Researcher: The target is phosphopantetheine adenylyltransferase from Methanocorpusculum sp.: MRVIVGGTFDLLHAGHKALLSCAFEKAGEGGAVYIGLSADSFANRKSHPVHPYAERRAKLIRWIESAGFSASHSYTIEPLYGQYGEALSAEFDALVVSFETYPAGERINEMRKAAGRSPVELVRVPCVTAEDGKAVSTTRIYEGEVTQSGAVLR

The starting nanobody, numbered sequentially along its chain, is: QVQLQESGGGLVQAGGSLRLSCAASGTSFSILEMGWYRQAPGKEREFVAAIYVGGDTDYADSVKGRFTISRDNAKNTVYLQMNSLKPEDTAVYYCAVLVDGRGGRTARRYWGQGTQVTVSS

Here is the predicted structure of the unmutated complex.
Amino acid sequence: MRVIVGGTFDLLHAGHKALLSCAFEKAGEGGAVYIGLSADSFANRKSHPVHPYAERRAKLIRWIESAGFSASHSYTIEPLYGQYGEALSAEFDALVVSFETYPAGERINEMRKAAGRSPVELVRVPCVTAEDGKAVSTTRIYEGEVTQSGAVLR
Amino acid sequence: QVQLQESGGGLVQAGGSLRLSCAASGTSFSILEMGWYRQAPGKEREFVAAIYVGGDTDYADSVKGRFTISRDNAKNTVYLQMNSLKPEDTAVYYCAVLVDGRGGRTARRYWGQGTQVTVSS
């Protein structure tokens, strides 16, 4: 199965890992995962600095290797210059989204239909919660509220 | 192809220091990351330290404050300064280099042969 997932993946936290794990598991053994990694021009619109693309890519690859997915799956990492990226392509069977990005997935399927293409399956991953019951996010990590694993600081 | 030459391992007393080095050589390639991993007997290989193409560094919690990774870009060489060594640091240490692949779409990690570090109590 061919699965697409996208994101900035800066300070790779438990929520990112859940999203990526879902993509590899959905693809299945011998399946393929396409990862859209935000290019610096697209990522720098955030409220905080983002690590360079090359560094984020290297850290992502290290995590994929440590999780064992590189032995059982094929994957590619390509720069994402916009919100929709390769998800508009007919080459994919499923798109992995969070509850927060599910509306963007629905819009992608609207755009695919307008282009005469079949919808992709939208696979939703629940938010990973920190010890305080709120979602883990890169913004909270940068602000010193939580760790990448979801432990609450202060 | 990328070839890795490791050196600097050996036997040292607890509290002592060692400096590992690893030179990367080969035809034209772009290095994204240079780093060190280790594997103790009966355990899985674990991450120790990395230095990225932009100069940022990353360390395993177990070595923070004791180990320092650095690189010499002119020589394509990465170093691991290991201070305040403990018996728990005893392992085979592997150099690893992540090299950018076909048009930046793929990458491949190359591994050294490993060098033994033994910390006696």

Modeller: All structures and binding outcomes here are computed predictions, not measurements.

Researcher: What does R105K do in the binder's CDR3?

Modeller: The modelled interaction gets stronger, and this candidate becomes the running best. Like arginine, lysine lies against target Glu78 and forms a salt bridge with it, but its backbone also hydrogen-bonds to that of target Ile77. Lysine may let the loop settle better against this strand. Elsewhere, binder Asp56 gains a hydrogen bond to target His51.

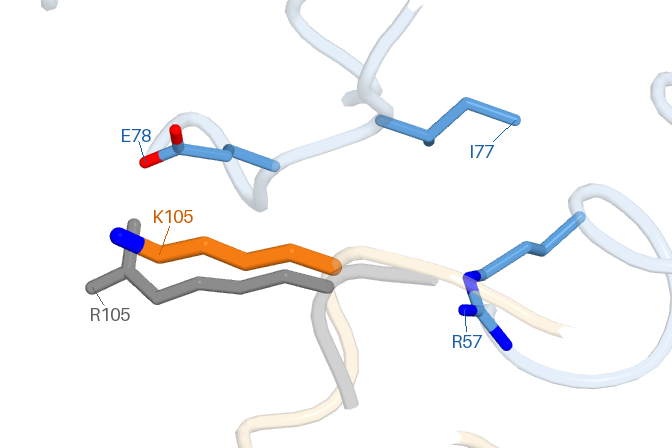
R105K with target Arg57, Ile77 and Glu78, showing the old side chain in gray, the new in orange and target residues in blue. Dashes in these pictures mark polar contacts in a single prediction; only those that persist from model to model count as bonds in the text.

Researcher: With Lys105 kept, what about D100E in the same loop?

Modeller: Predicted affinity is about the same, so Asp100 stays. Either acid pairs with target Arg57, and the longer glutamate also rests against it. Binder Arg109 gains packing with target Glu65, while the bond to target His51 disappears. The extra reach apparently brings no net benefit.

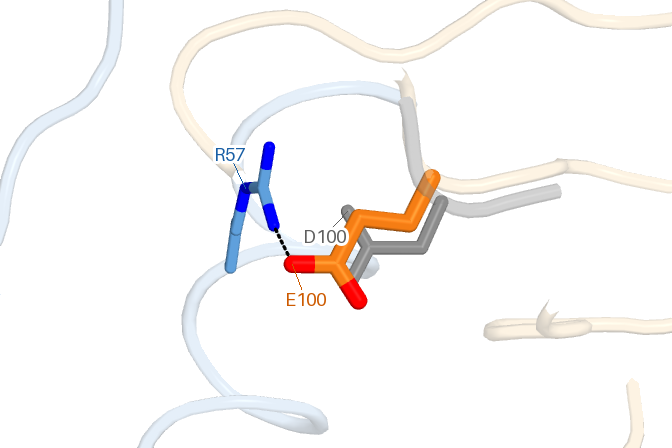
D100E beside target Arg57.

Researcher: And G54S, in CDR2?

Modeller: It is predicted to boost binding and joins the running best. Glycine has no lasting contact, whereas serine hydrogen-bonds to Glu55 on a target helix, plausibly because a hydroxyl suits that carboxylate. Binder Asp58 also gains a salt bridge to target Lys59, although binder Asp56 lets go of target His51.

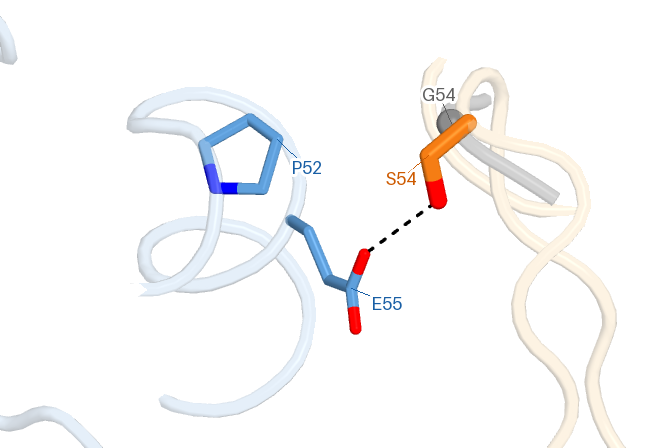
G54S with target Pro52 and Glu55.

Researcher: How does D56F fare, also in CDR2?

Modeller: Computed binding goes down, so it is dropped. Aspartate sits against the like-charged target Glu55. Phenylalanine removes that repulsion and lies against target His51 and Glu55, and binder Tyr37 meets target Arg62. However, the bridge from binder Asp58 to target Lys59 is lost. A large nonpolar ring may be a poor neighbour for the glutamate.

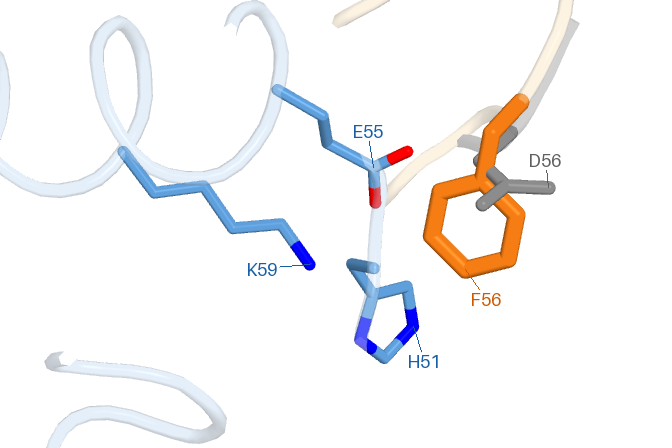
D56F with target His51, Glu55 and Lys59.

Researcher: What about L32G/Y52F/L98V/G104R, spanning all three CDRs?

Modeller: Predicted affinity is far lower, and the binder cannot be placed reliably. In the running best, binder Leu32 only grazes the target helix, while binder Tyr52 covers target Glu55, Ala58 and Lys59 and hydrogen-bonds to Arg62. Binder Leu98 sits against target Ala58 and Ile61, and the backbone of binder Gly104 bonds to target Arg57. With everything changed together, no single substitution can be blamed.

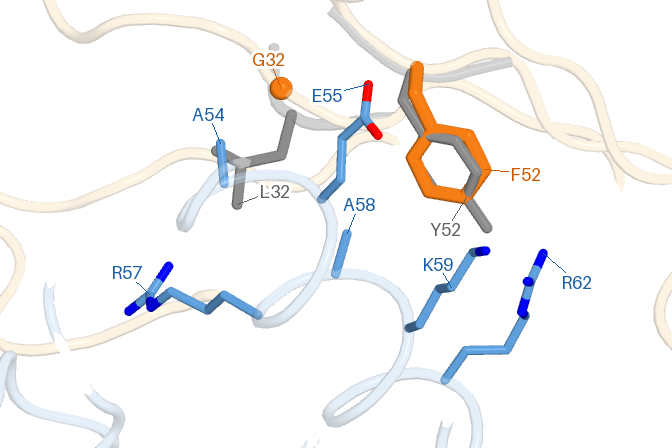
Y52F and L32G with target Ala54, Glu55, Arg57, Ala58, Lys59 and Arg62.

Researcher: What does D58Q do in CDR2?

Modeller: It is predicted to destabilize the complex greatly. Aspartate forms salt bridges with target Lys59 and Arg62, but neutral glutamine merely brushes Arg62. Binder Glu33 also loses its bridge to that arginine, and binder Lys105 its backbone bond to target Ile77. New links from binder Ser54 to target Glu55 and binder Asp56 to target Lys59 do not compensate, suggesting that negative charge matters here.

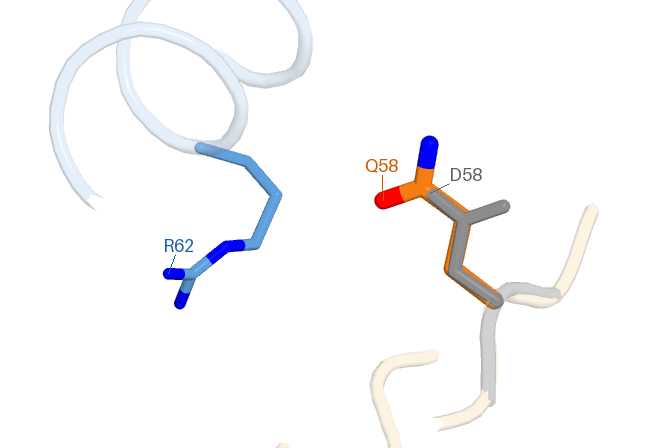
D58Q with target Arg62, the old binder laid onto the new pose.

Researcher: And D56S/D58N/T106I/A107V, across CDR2 and CDR3?

Modeller: The modelled interaction gets much weaker, with no dependable pose. This candidate removes the acid beside target Glu55 and the one bridging target Lys59 and Arg62. It also enlarges binder Thr106, whose backbone bonds to target Arg57, and binder Ala107, which skims target Arg57 and Ile61. The lost charge echoes D58Q, but its share is not isolated.

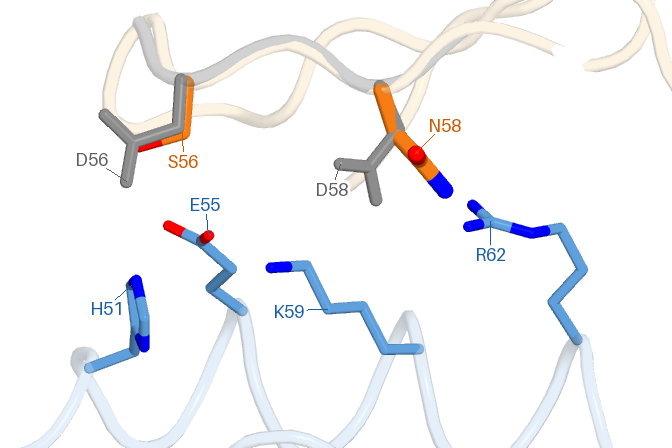
D58N and D56S with target His51, Glu55, Lys59 and Arg62, the variant laid onto the earlier design's pose.

Researcher: What about Y52F/S54T/D56N/D100N, in those same loops?

Modeller: Predicted affinity is higher, and all four substitutions enter the running best. Binder Phe52 keeps tyrosine's packing along the helix without its hydrogen bond to target Arg62. Binder Thr54 retains the bond to target Glu55 and adds packing there and on Pro52. Binder Asn56 replaces a like-charge encounter with a hydrogen bond to that glutamate, and binder Asn100 holds target Arg57 by a hydrogen bond instead of a salt bridge. Binder Asp58 now only leans on target Lys59. A better match around Glu55 could explain the gain, but the credit belongs to the set.

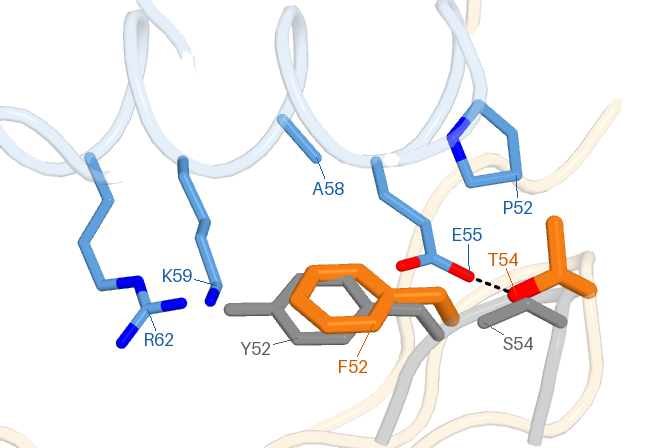
Y52F and S54T with target Pro52, Glu55, Ala58, Lys59 and Arg62.

Researcher: On that background, how does R109K fare in CDR3?

Modeller: Computed binding goes down sharply. Arginine lies against target Glu65 and forms a salt bridge, while lysine keeps no persistent contact. Positive charge alone seems insufficient, and arginine's longer reach and broad guanidinium group probably matter.

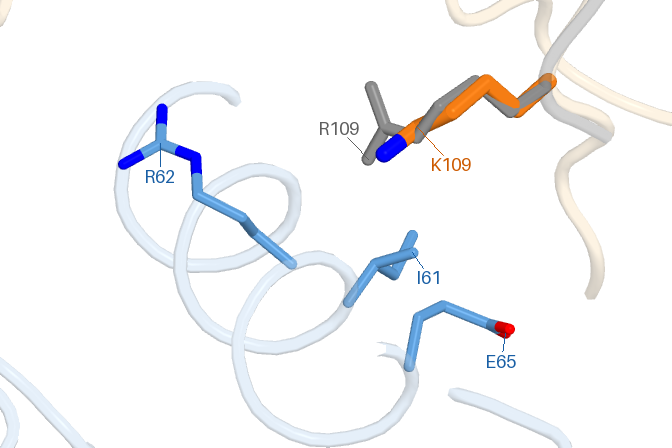
R109K with target Ile61, Arg62 and Glu65.

Researcher: And L98V by itself?

Modeller: It is predicted to diminish binding severely, leaving no trustworthy pose. Leucine in CDR3 reaches the nonpolar patch of target Ala58 and Ile61, which the shorter, beta-branched valine may fail to cover. This could also have contributed to the earlier result for the set containing L98V.

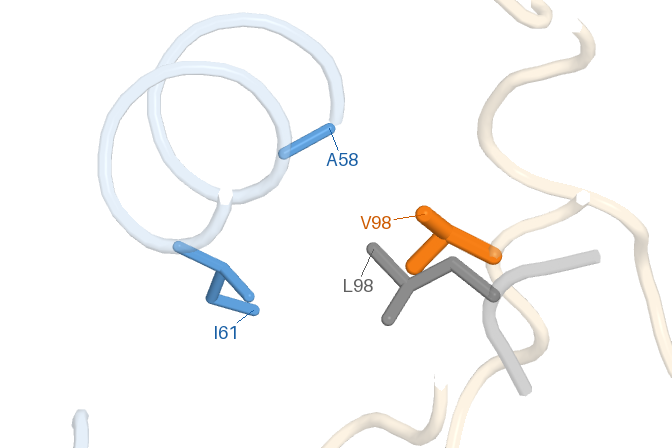
L98V with target Ala58 and Ile61.

Researcher: What happens with E33P/D58G/L98T/K105W?

Modeller: Predicted affinity is much lower, and the binder's placement is uncertain. The candidate removes the CDR1 and CDR2 acids paired with target Arg62, the leucine on the nonpolar patch, and the lysine that lies along target Thr76 and Glu78. Earlier single substitutions make binder positions 58 and 98 likely suspects, though the effects cannot be separated.

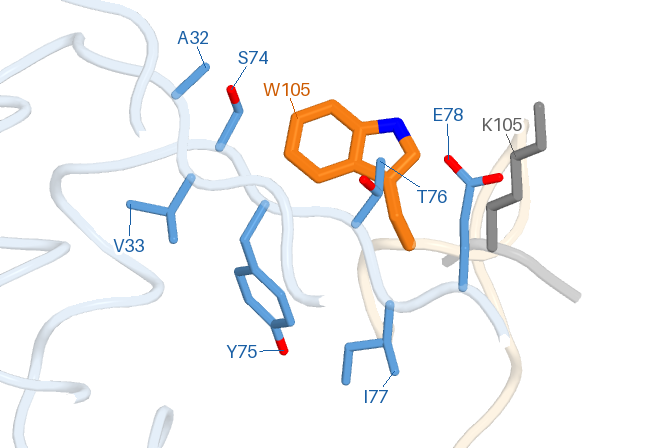
K105W with target Ala32, Val33, Ser74, Tyr75, Thr76, Ile77 and Glu78, the variant laid onto the earlier design's pose.

Researcher: And T54V/N56Y/L98Y/A107T?

Modeller: The modelled interaction gets far weaker, and the pose changes. The binder's substituted positions leave target Glu55 and the nonpolar patch. Binder Tyr56 now lies against target Arg107, Glu110 and Met111, hydrogen-bonding to Glu110, and binder Tyr98 bonds to target Glu86. Binder Val54 and Thr107 make only glancing contact. The bulky rings may not fit the original site, but neither is tested alone.

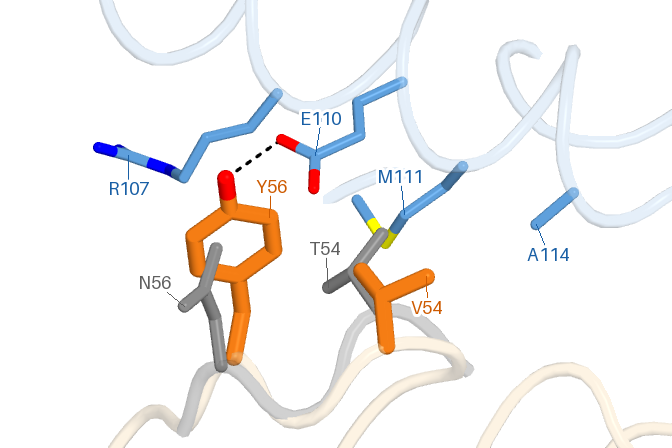
N56Y and T54V with target Arg107, Glu110, Met111 and Ala114, the old binder laid onto the new pose.

Researcher: What does T106D do in CDR3?

Modeller: It is predicted to destabilize the complex severely. Threonine's backbone hydrogen-bonds to target Arg57, whereas aspartate scarcely meets Arg57 or Thr76. Binder Lys105 picks up a backbone bond to that arginine but loses its packing on target Thr76, and binder Thr54 and Asn56 lose theirs on target Glu55. Loop shape seems to count for more here than an opposite charge near arginine.

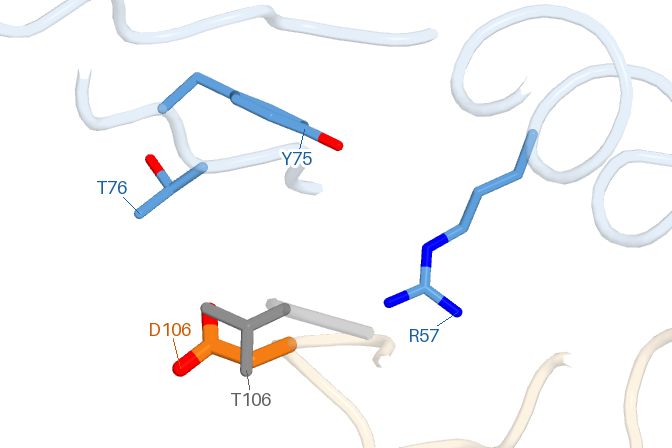
T106D with target Arg57, Tyr75 and Thr76.

Researcher: How about T54G/K105R/T106G/R109L?

Modeller: Computed binding goes down steeply, and no reliable pose emerges. The hydroxyl facing target Glu55 and the charge facing Glu65 are gone, and binder position 105 reverts to arginine. Glycine may also loosen the backbone that bonds to target Arg57. Any of these could contribute.

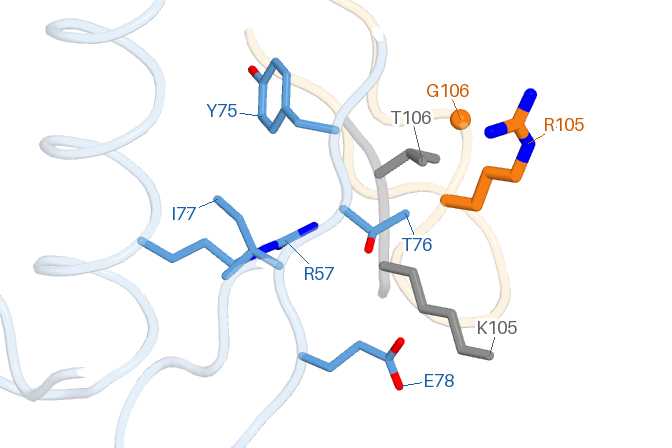
K105R and T106G with target Arg57, Tyr75, Thr76, Ile77 and Glu78, the variant laid onto the earlier design's pose.

Researcher: And T54I, in CDR2?

Modeller: Predicted affinity is lower, so threonine stays. Isoleucine still rests on target Pro52 but loses both the packing and the hydrogen bond with Glu55. Together with G54S, this points to the value of a hydroxyl here.

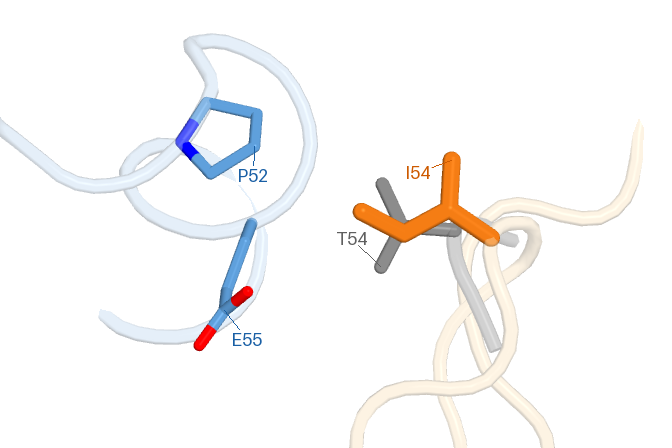
T54I with target Pro52 and Glu55.

Researcher: Which candidate is best overall?

Modeller: The one carrying Y52F/G54T/D56N/D100N/R105K relative to the start. Its predicted affinity is far higher than the starting nanobody's, and its interface is modelled with confidence: QVQLQESGGGLVQAGGSLRLSCAASGTSFSILEMGWYRQAPGKEREFVAAIFVTGNTDYADSVKGRFTISRDNAKNTVYLQMNSLKPEDTAVYYCAVLVNGRGGKTARRYWGQGTQVTVSS

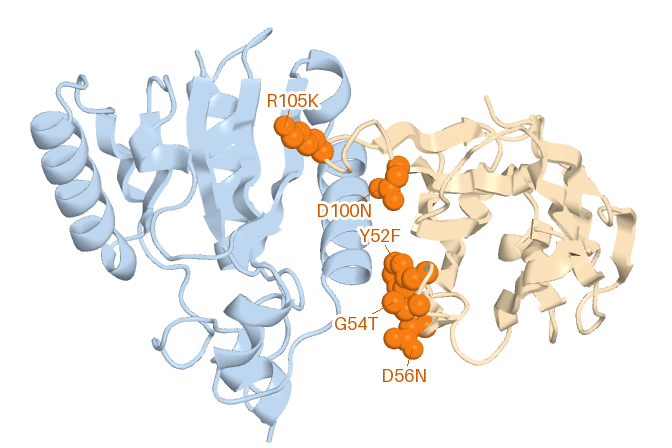
The whole final complex, with the target pale blue, the binder pale orange and side chains that differ from the start as orange spheres.

Researcher: What does this target want from a binder?

Modeller: The predictions favor nonpolar packing on the helix, surrounded by matched polar partners. Binder Leu98 covers target Ala58 and Ile61, with an aromatic ring at binder position 52 alongside. Target Arg62 takes the binder's acids Glu33 and Asp58 and its framework Phe47, while target Glu65 prefers arginine at binder position 109. Target Glu55 suits a small hydroxyl at binder position 54 and probably a neutral amide at 56. In CDR3, Lys105 follows the target strand, and Asn100 and the backbones of Gly104 and Thr106 hold target Arg57. Binder Phe52, Asn56 and Asn100 are supported only as part of a set.

On the binder, the predictions argue against shortening Leu98, neutralizing Asp58, replacing Arg109 even with lysine, putting aspartate at 106, or placing bulky nonpolar side chains at 54 or 56.